# Substitutions in a minibinder against plastocyanin

The target was chloroplastic plastocyanin from Physcomitrium patens.

Target sequence: AATVKMGGDDGALGFYPKDISVAAGESVTFVNNKGFPHNVVFDEDAVPAGVKTEDINHEDYLNGPNESFSITFKTPGTYEFYCEPHQGAGMKGVVTVS

Starting binder: QKKRKYNENATYEEAKAFLEEQIKIVEKYVEENDVSEELKKGFERVKEEYPKFGKDEDFPRLMYRALTKADEDDPYLILKLFISMVIAWLAAQ

The predicted pose of the binder on its target:
């Protein structure tokens, strides 16, 4: 299992860490840090074949500090994710599932 | 259901109209509530920068998509989304 902070301690628009490795069947917990609202979205062309992003997306915003959600990754492969409103700042990351 | 539905077929003008209405809603919220000085300054920057986005249709469309996913009864969330999206846009310039 892994934990990712959404937003830096100074309010920076990023995921910390942005590169995550987990085993198939493990979860990643995204924890909202502070400052600004964030979500976690995957595009269909940036996940392993056969994975439906509707099953792993968390489009609803977290806006309070320490609010969290978890995503379980079952299919091995590379999953690129981003924060939808903050794409311009490069707020994105990768989960590698093995 | 409190969230507005995203219309993927909305015209650019419709997206802009939505954003302008959200700016009015947030403006009223800031006037009527005890909003921090930092957030007030951030919102003033949003209003200053907003007219400059007309040259780049992609950013207003991204704002439209992002804000339709916010609870329409939560202007505080909408305020923070506006501020942070403008920060992200300015960082990309």
């Amino acid at each position: 299992a892994a934990t990712v902070k959404m937003g830096g301690d100074d309010g920076a628009l990023g995921f910390y860490p942005k590169d995550i490795s987990v085993a198939a069947g493990e979860s990643v917990t995204f924890v909202n840090n502070k400052g600004f609202p964030h979500n976690v979205v995957f595009d269909e062309d940036a996940v392993p074949a056969g994975v439906k992003t509707e099953d792993i997306n968390h489009e609803d915003y977290l806006n309070g500090p320490n609010e969290s959600f978890s995503i379980t990754f079952k299919t091995p492969g590379t999953y690129e994710f981003y924060c939808e409103p903050h794409q311009g700042a490069g707020m994105k990351g990768v989960v590698t599932v093995s | 259901q409190k969230k507005r539905k995203y219309n993927e077929n909305a015209t650019y003008e419709e997206a802009k109209a939505f954003l302008e209405e959200q700016i009015k809603i947030v403006e009223k919220y800031v006037e009527e509530n005890d909003v921090s000085e930092e957030l007030k300054k951030g919102f003033e920057r949003v209003k200053e920068e907003y007219p400059k986005f007309g040259k780049d249709e992609d950013f207003p469309r991204l704002m439209y998509r992002a804000l339709t996913k916010a609870d329409e009864d939560d202007p505080y969330l909408i305020l923070k989304l506006f501020i942070s999206m403008v920060i992200a846009w300015l960082a990309a310039q």

Every structure and binding outcome here was predicted by computation, and none was measured.

## Candidate 1: S84T, M85T, A92K

All three substitutions fell in helix 4 of the starting binder, the first baseline. Ser84 lay against target Phe36 and His86, hydrogen-bonding to the histidine, while Met85 met target Pro85 and Ala92 met target Gly88. With these substitutions in place, predicted binding was far weaker than for the baseline, and they were dropped.

Thr84 kept the hydrogen bond but traded target Phe36 for Leu13, while Thr85 and Lys92 kept their partners. Binder Ala66 and Leu81 lost target Pro85, and binder Ile83 lost target Phe36. Branched threonines may have disturbed the helix's seating, though no substitution was tested alone.

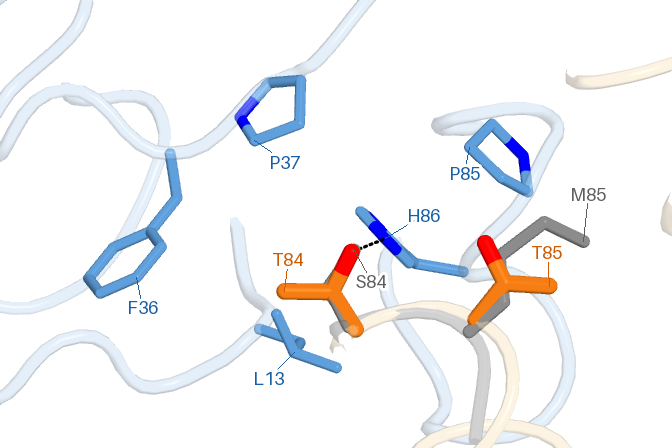
S84T and M85T, with old side chains gray, new ones orange, and target Leu13, Phe36, Pro37, Pro85 and His86 blue. Each close-up shows one of several predicted models, with close polar atoms joined by dashes; some don't hold up in repeat predictions, and the text doesn't count them.

## Candidate 2: R65N, S84F, M85L

Binder Arg65, in helix 3, formed a salt bridge with target Glu84. In helix 4, Ser84 touched target Phe36 and His86, and Met85 touched target Pro85. The prediction flagged a possible large affinity loss, so the baseline stayed.

The binder could no longer be placed reliably on the target. Phenylalanine may have been too bulky for the serine's niche, but the other substitutions could also have contributed.

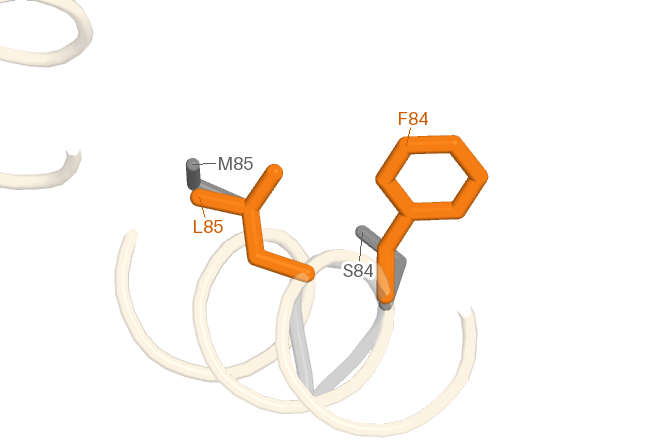
S84F and M85L, with the old binder overlaid on the new pose and no target residue near enough to draw.

## Candidate 3: R65K

This substitution changed only binder Arg65, the helix 3 partner of target Glu84. Predicted affinity was retained at about the baseline level, and R65K was not adopted.

Lys65 preserved both the contact and the salt bridge, suggesting that either positive side chain suited this acidic neighbor.

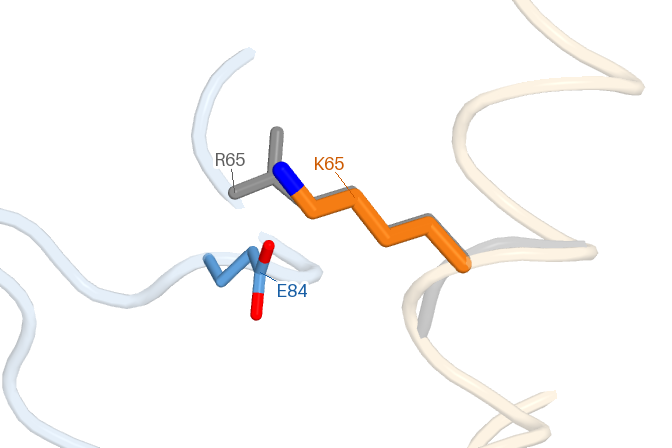
R65K beside target Glu84.

## Candidate 4: A66V

Binder Ala66, in helix 3, touched target Pro85 and hydrogen-bonded through its backbone to target Tyr61. With A66V, the modelled association seemed to improve, and this became the baseline.

Val66 kept the hydrogen bond and nestled against target Tyr61, Glu84 and Pro85. Its larger nonpolar side chain probably filled space that alanine had left open between the rings. That apparently outweighed the packing lost by binder Arg65 and Lys69 against target Glu84, and by binder Ala88 against target Gly88.

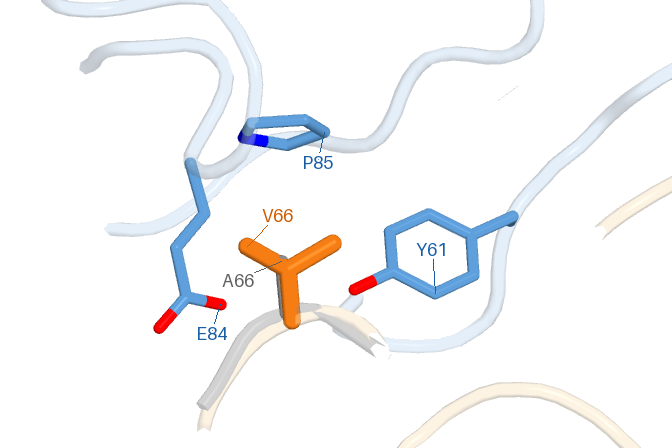
A66V with target Tyr61, Glu84 and Pro85.

## Candidate 5: K3Y, L62Y, K69Y

Binder Lys3, in a loop, formed a salt bridge with target Asp60. In helix 3, Leu62 touched target Gln87, while Lys69 bridged target Glu59 and Glu84 and rested on Tyr61 of the target. With the three tyrosines, computed binding came out far weaker than for the baseline, and they were discarded.

Tyr3 had no lasting partner, and Tyr69 only grazed target Tyr61 and Glu84. Binder Val66 and Ala70 also lost packing against target Tyr61. New interactions included hydrogen bonds from Tyr62 to the target backbone at Glu84 and Pro85, and a salt bridge from binder Lys5 to target Glu44. Removing positive charges from beside an acidic patch plausibly cost more than these returned.

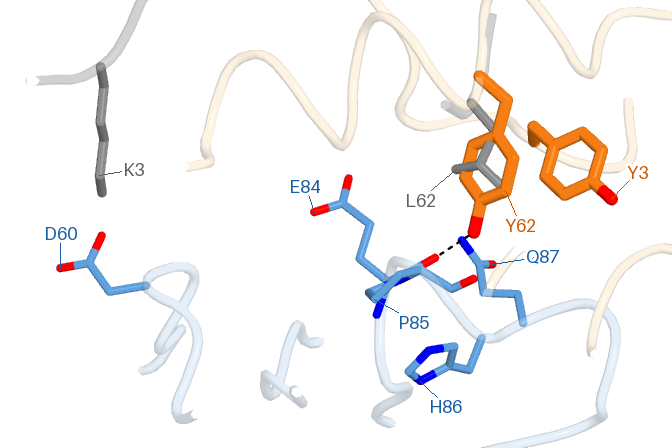
L62Y and K3Y with target Asp60, Glu84, Pro85, His86 and Gln87.

## Candidate 6: E37D, E49Q, F82I

Binder Glu37 and Glu49, in helix 2, and Phe82, in helix 4, had no persistent contact with the target. Predicted affinity improved over the baseline, and all three substitutions were carried forward.

The new residues did not engage the target either. Binder Arg65 regained packing against target Glu84 but lost its salt bridge. These contacts did not explain the gain, which may have arisen within the binder's own fold.

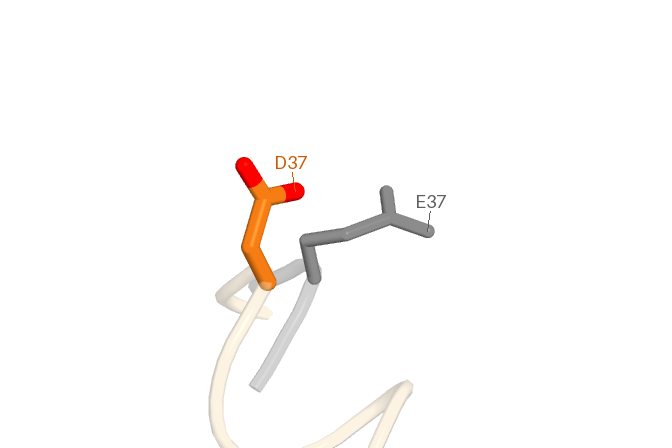
E37D, with no target residue near enough to draw.

## Candidate 7: E44A, D58K, A91Q

Binder Glu44, Asp58 and Ala91, in helices 2, 3 and 4 respectively, all lacked a regular target partner. The model estimated that these substitutions boosted binding slightly, and they joined the baseline.

Only Gln91 reached the target, brushing its Ala89. The other two made the binder's net charge more positive, which might have suited the acidic target surface, but the individual effects were not separated.

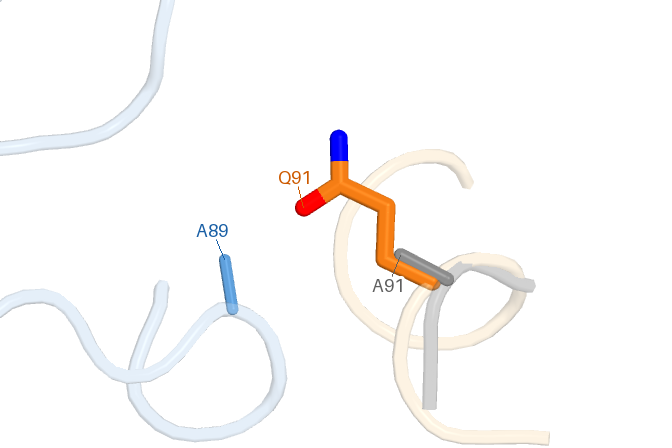
A91Q beside target Ala89.

## Candidate 8: Y50R

Binder Tyr50, in helix 2, made no sustained contact with the target. With Y50R in place, predicted binding was about the same as for the baseline, which was kept.

Arg50 also stayed out of the interface. Small shifts elsewhere, including a new hydrogen bond from binder Gln1 to target Asp60, brought no evident benefit.

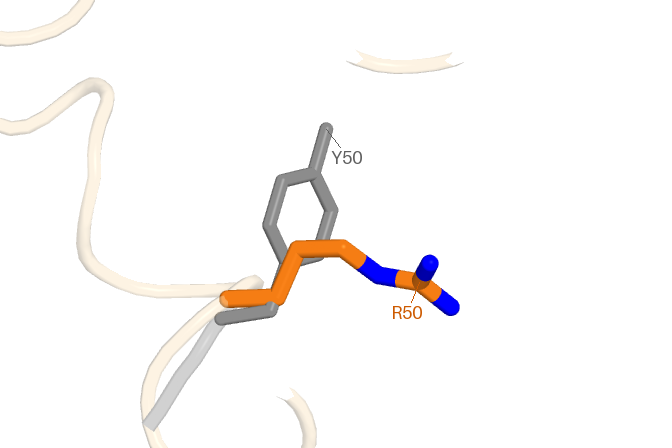
Y50R, with no target residue within drawing range.

## Candidate 9: R65K

In the current baseline, Arg65 of helix 3 only skimmed target Glu84. The prediction flagged R65K as possibly neutral for affinity, and arginine stayed.

Lys65 restored the salt bridge, and binder Lys69 gained packing against target Glu59. An exposed ion pair often adds little because both charges already interact well with water, which may have applied here.

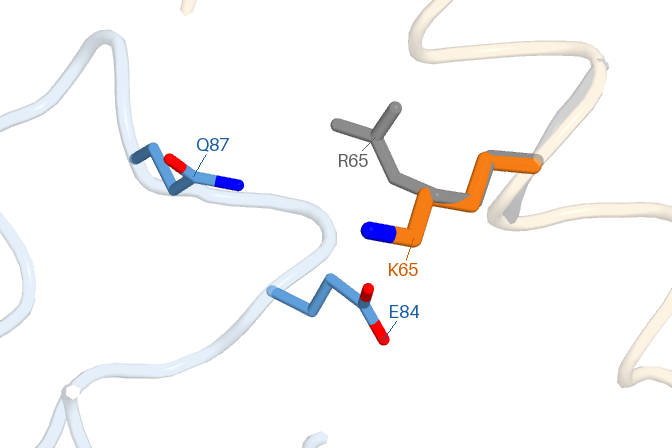
R65K with target Glu84 and Gln87.

## Candidate 10: L62N

Binder Leu62, in helix 3, lightly touched target Glu84, Pro85 and Gln87. Computed affinity remained near that of the baseline, and L62N was not kept.

Asn62 had no stable target contact. Binder Lys80 lost packing and a hydrogen bond with target Asn63, and binder Ala88 lost target His86. Leucine's glancing contacts therefore seemed dispensable.

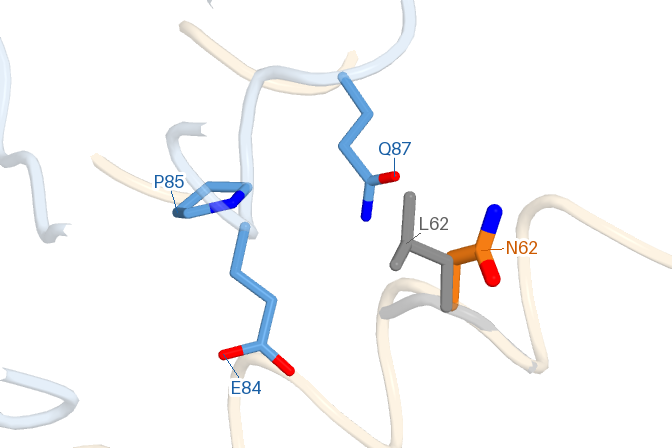
L62N with target Glu84, Pro85 and Gln87.

## Candidate 11: D37E, R65K, K69R

Binder Asp37, in helix 2, lay outside the interface. In helix 3, Arg65 grazed target Glu84, while Lys69 paired with target Glu59 and Glu84 and leaned on target Tyr61. With these substitutions, the modelled association seemed to hold, and the baseline was unchanged.

Glu37 remained uninvolved, Lys65 formed a salt bridge with target Glu84, and Arg69 kept both of the lysine's bridges. Binder Ala70 and Leu77 lost contact with target Tyr61. The contrast with the tyrosine candidate suggested that positive charge mattered at binder position 69, though neither candidate isolated it.

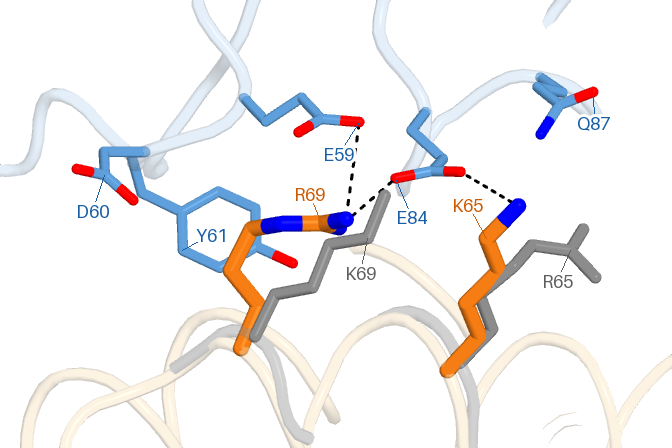
K69R and R65K with target Glu59, Asp60, Tyr61, Glu84 and Gln87.

## Candidate 12: Q1N, L19V, P60V

Gln1, in the binder's opening loop, brushed target Asp60, while Leu19 in helix 1 and Pro60 in helix 3 had no consistent target partner. The model estimated essentially no change in binding, so the substitutions were left out.

Asn1 kept the faint contact and neither valine gained any, consistent with peripheral roles.

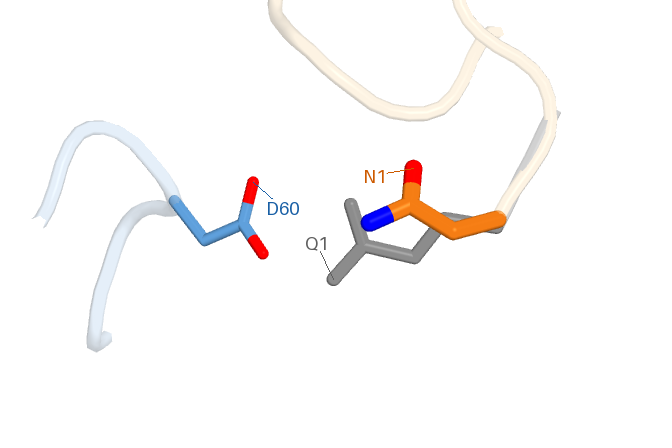
Q1N beside target Asp60.

## Candidate 13: K80M

Binder Lys80, in helix 4, lay against target Pro37 and Asn63. It hydrogen-bonded to that asparagine's side chain and to the target backbone at Gly35 and Asn63. With K80M, predicted binding came out about equal to the baseline, and lysine stayed.

Met80 gave up the hydrogen bonds and settled against target Phe36 and Pro37, while binder Ile83 lost that phenylalanine. Nonpolar contact may have compensated for the polar bonds.

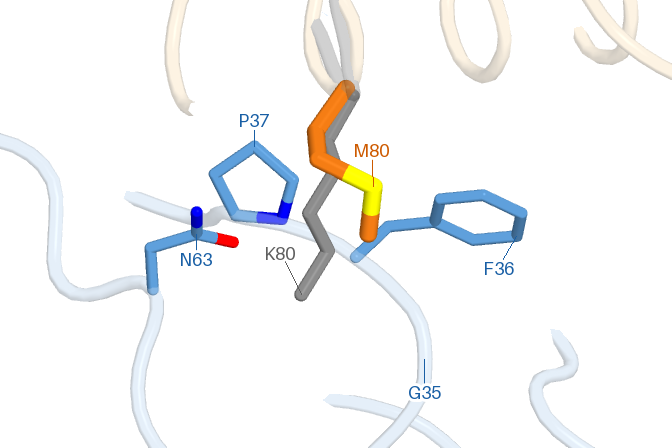
K80M with target Gly35, Phe36, Pro37 and Asn63.

## Candidate 14: K2N, K16V, Y76F

Binder Lys2, in a loop, and Lys16, in helix 1, did not steadily engage the target, while Tyr76 in helix 4 just reached target Asn63. With these substitutions in place, computed binding was about the same as for the baseline, and they were not adopted.

Asn2 and Val16 stayed uninvolved, Phe76 kept the light contact, and binder Lys80 gained target Phe36. The tyrosine hydroxyl appeared unnecessary.

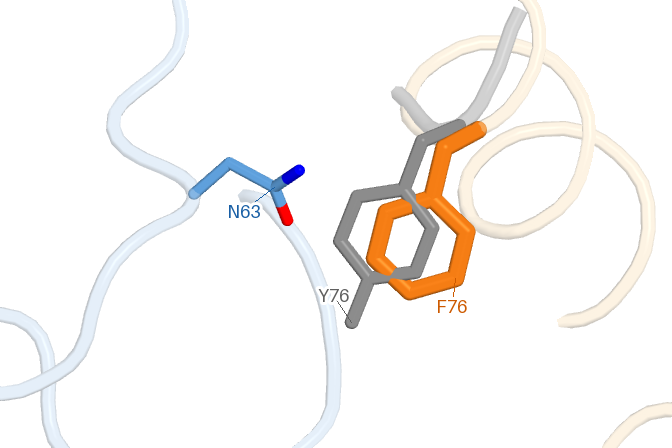
Y76F beside target Asn63.

## The resulting design

Candidate 7 was the best overall, carrying E37D, E44A, E49Q, D58K, A66V, F82I and A91Q. It was predicted to bind far better than the starting binder.

Final sequence: QKKRKYNENATYEEAKAFLEEQIKIVEKYVEENDVSDELKKGFARVKEQYPKFGKDEKFPRLMYRVLTKADEDDPYLILKLIISMVIAWLQAQ

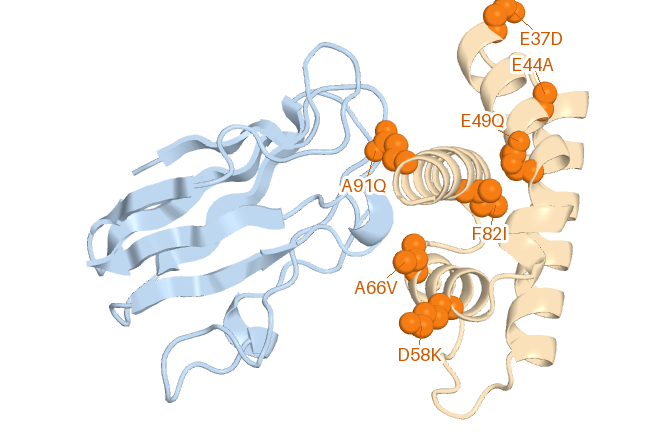
The final complex, with the target pale blue, the binder pale orange, and side chains that differ from the start as orange spheres.

## What this target wants from a binder

The predictions favored binder helices 3 and 4 laying nonpolar side chains across the target's loops. Valine at binder position 66, against target Tyr61, Glu84 and Pro85, gave the only gain traced to a single substitution. Binder Leu77 and Leu81 covered target Pro37 and Tyr61, Ile83 and Ile87 covered target Phe36, and Met85 met target Pro85. Small binder residues completed the surface, with Ser84 hydrogen-bonding to target His86, and Ala88 and Ala92 lying against target Gly88.

The favored designs also matched the target's acids with positive charge: lysine at binder position 3 for target Asp60, and lysine or arginine at 69 for target Glu59 and Glu84. Binder position 65 accepted arginine or lysine, 62 accepted leucine or asparagine, and 80 accepted lysine or methionine. Positions outside the interface contributed too, for unclear reasons.

The predictions argued against enlarging binder Ser84 while replacing Met85, and against exchanging the salt-bridging Lys3 and Lys69 for tyrosines. Both cautions came from grouped substitutions, so they applied most firmly to the combinations tried.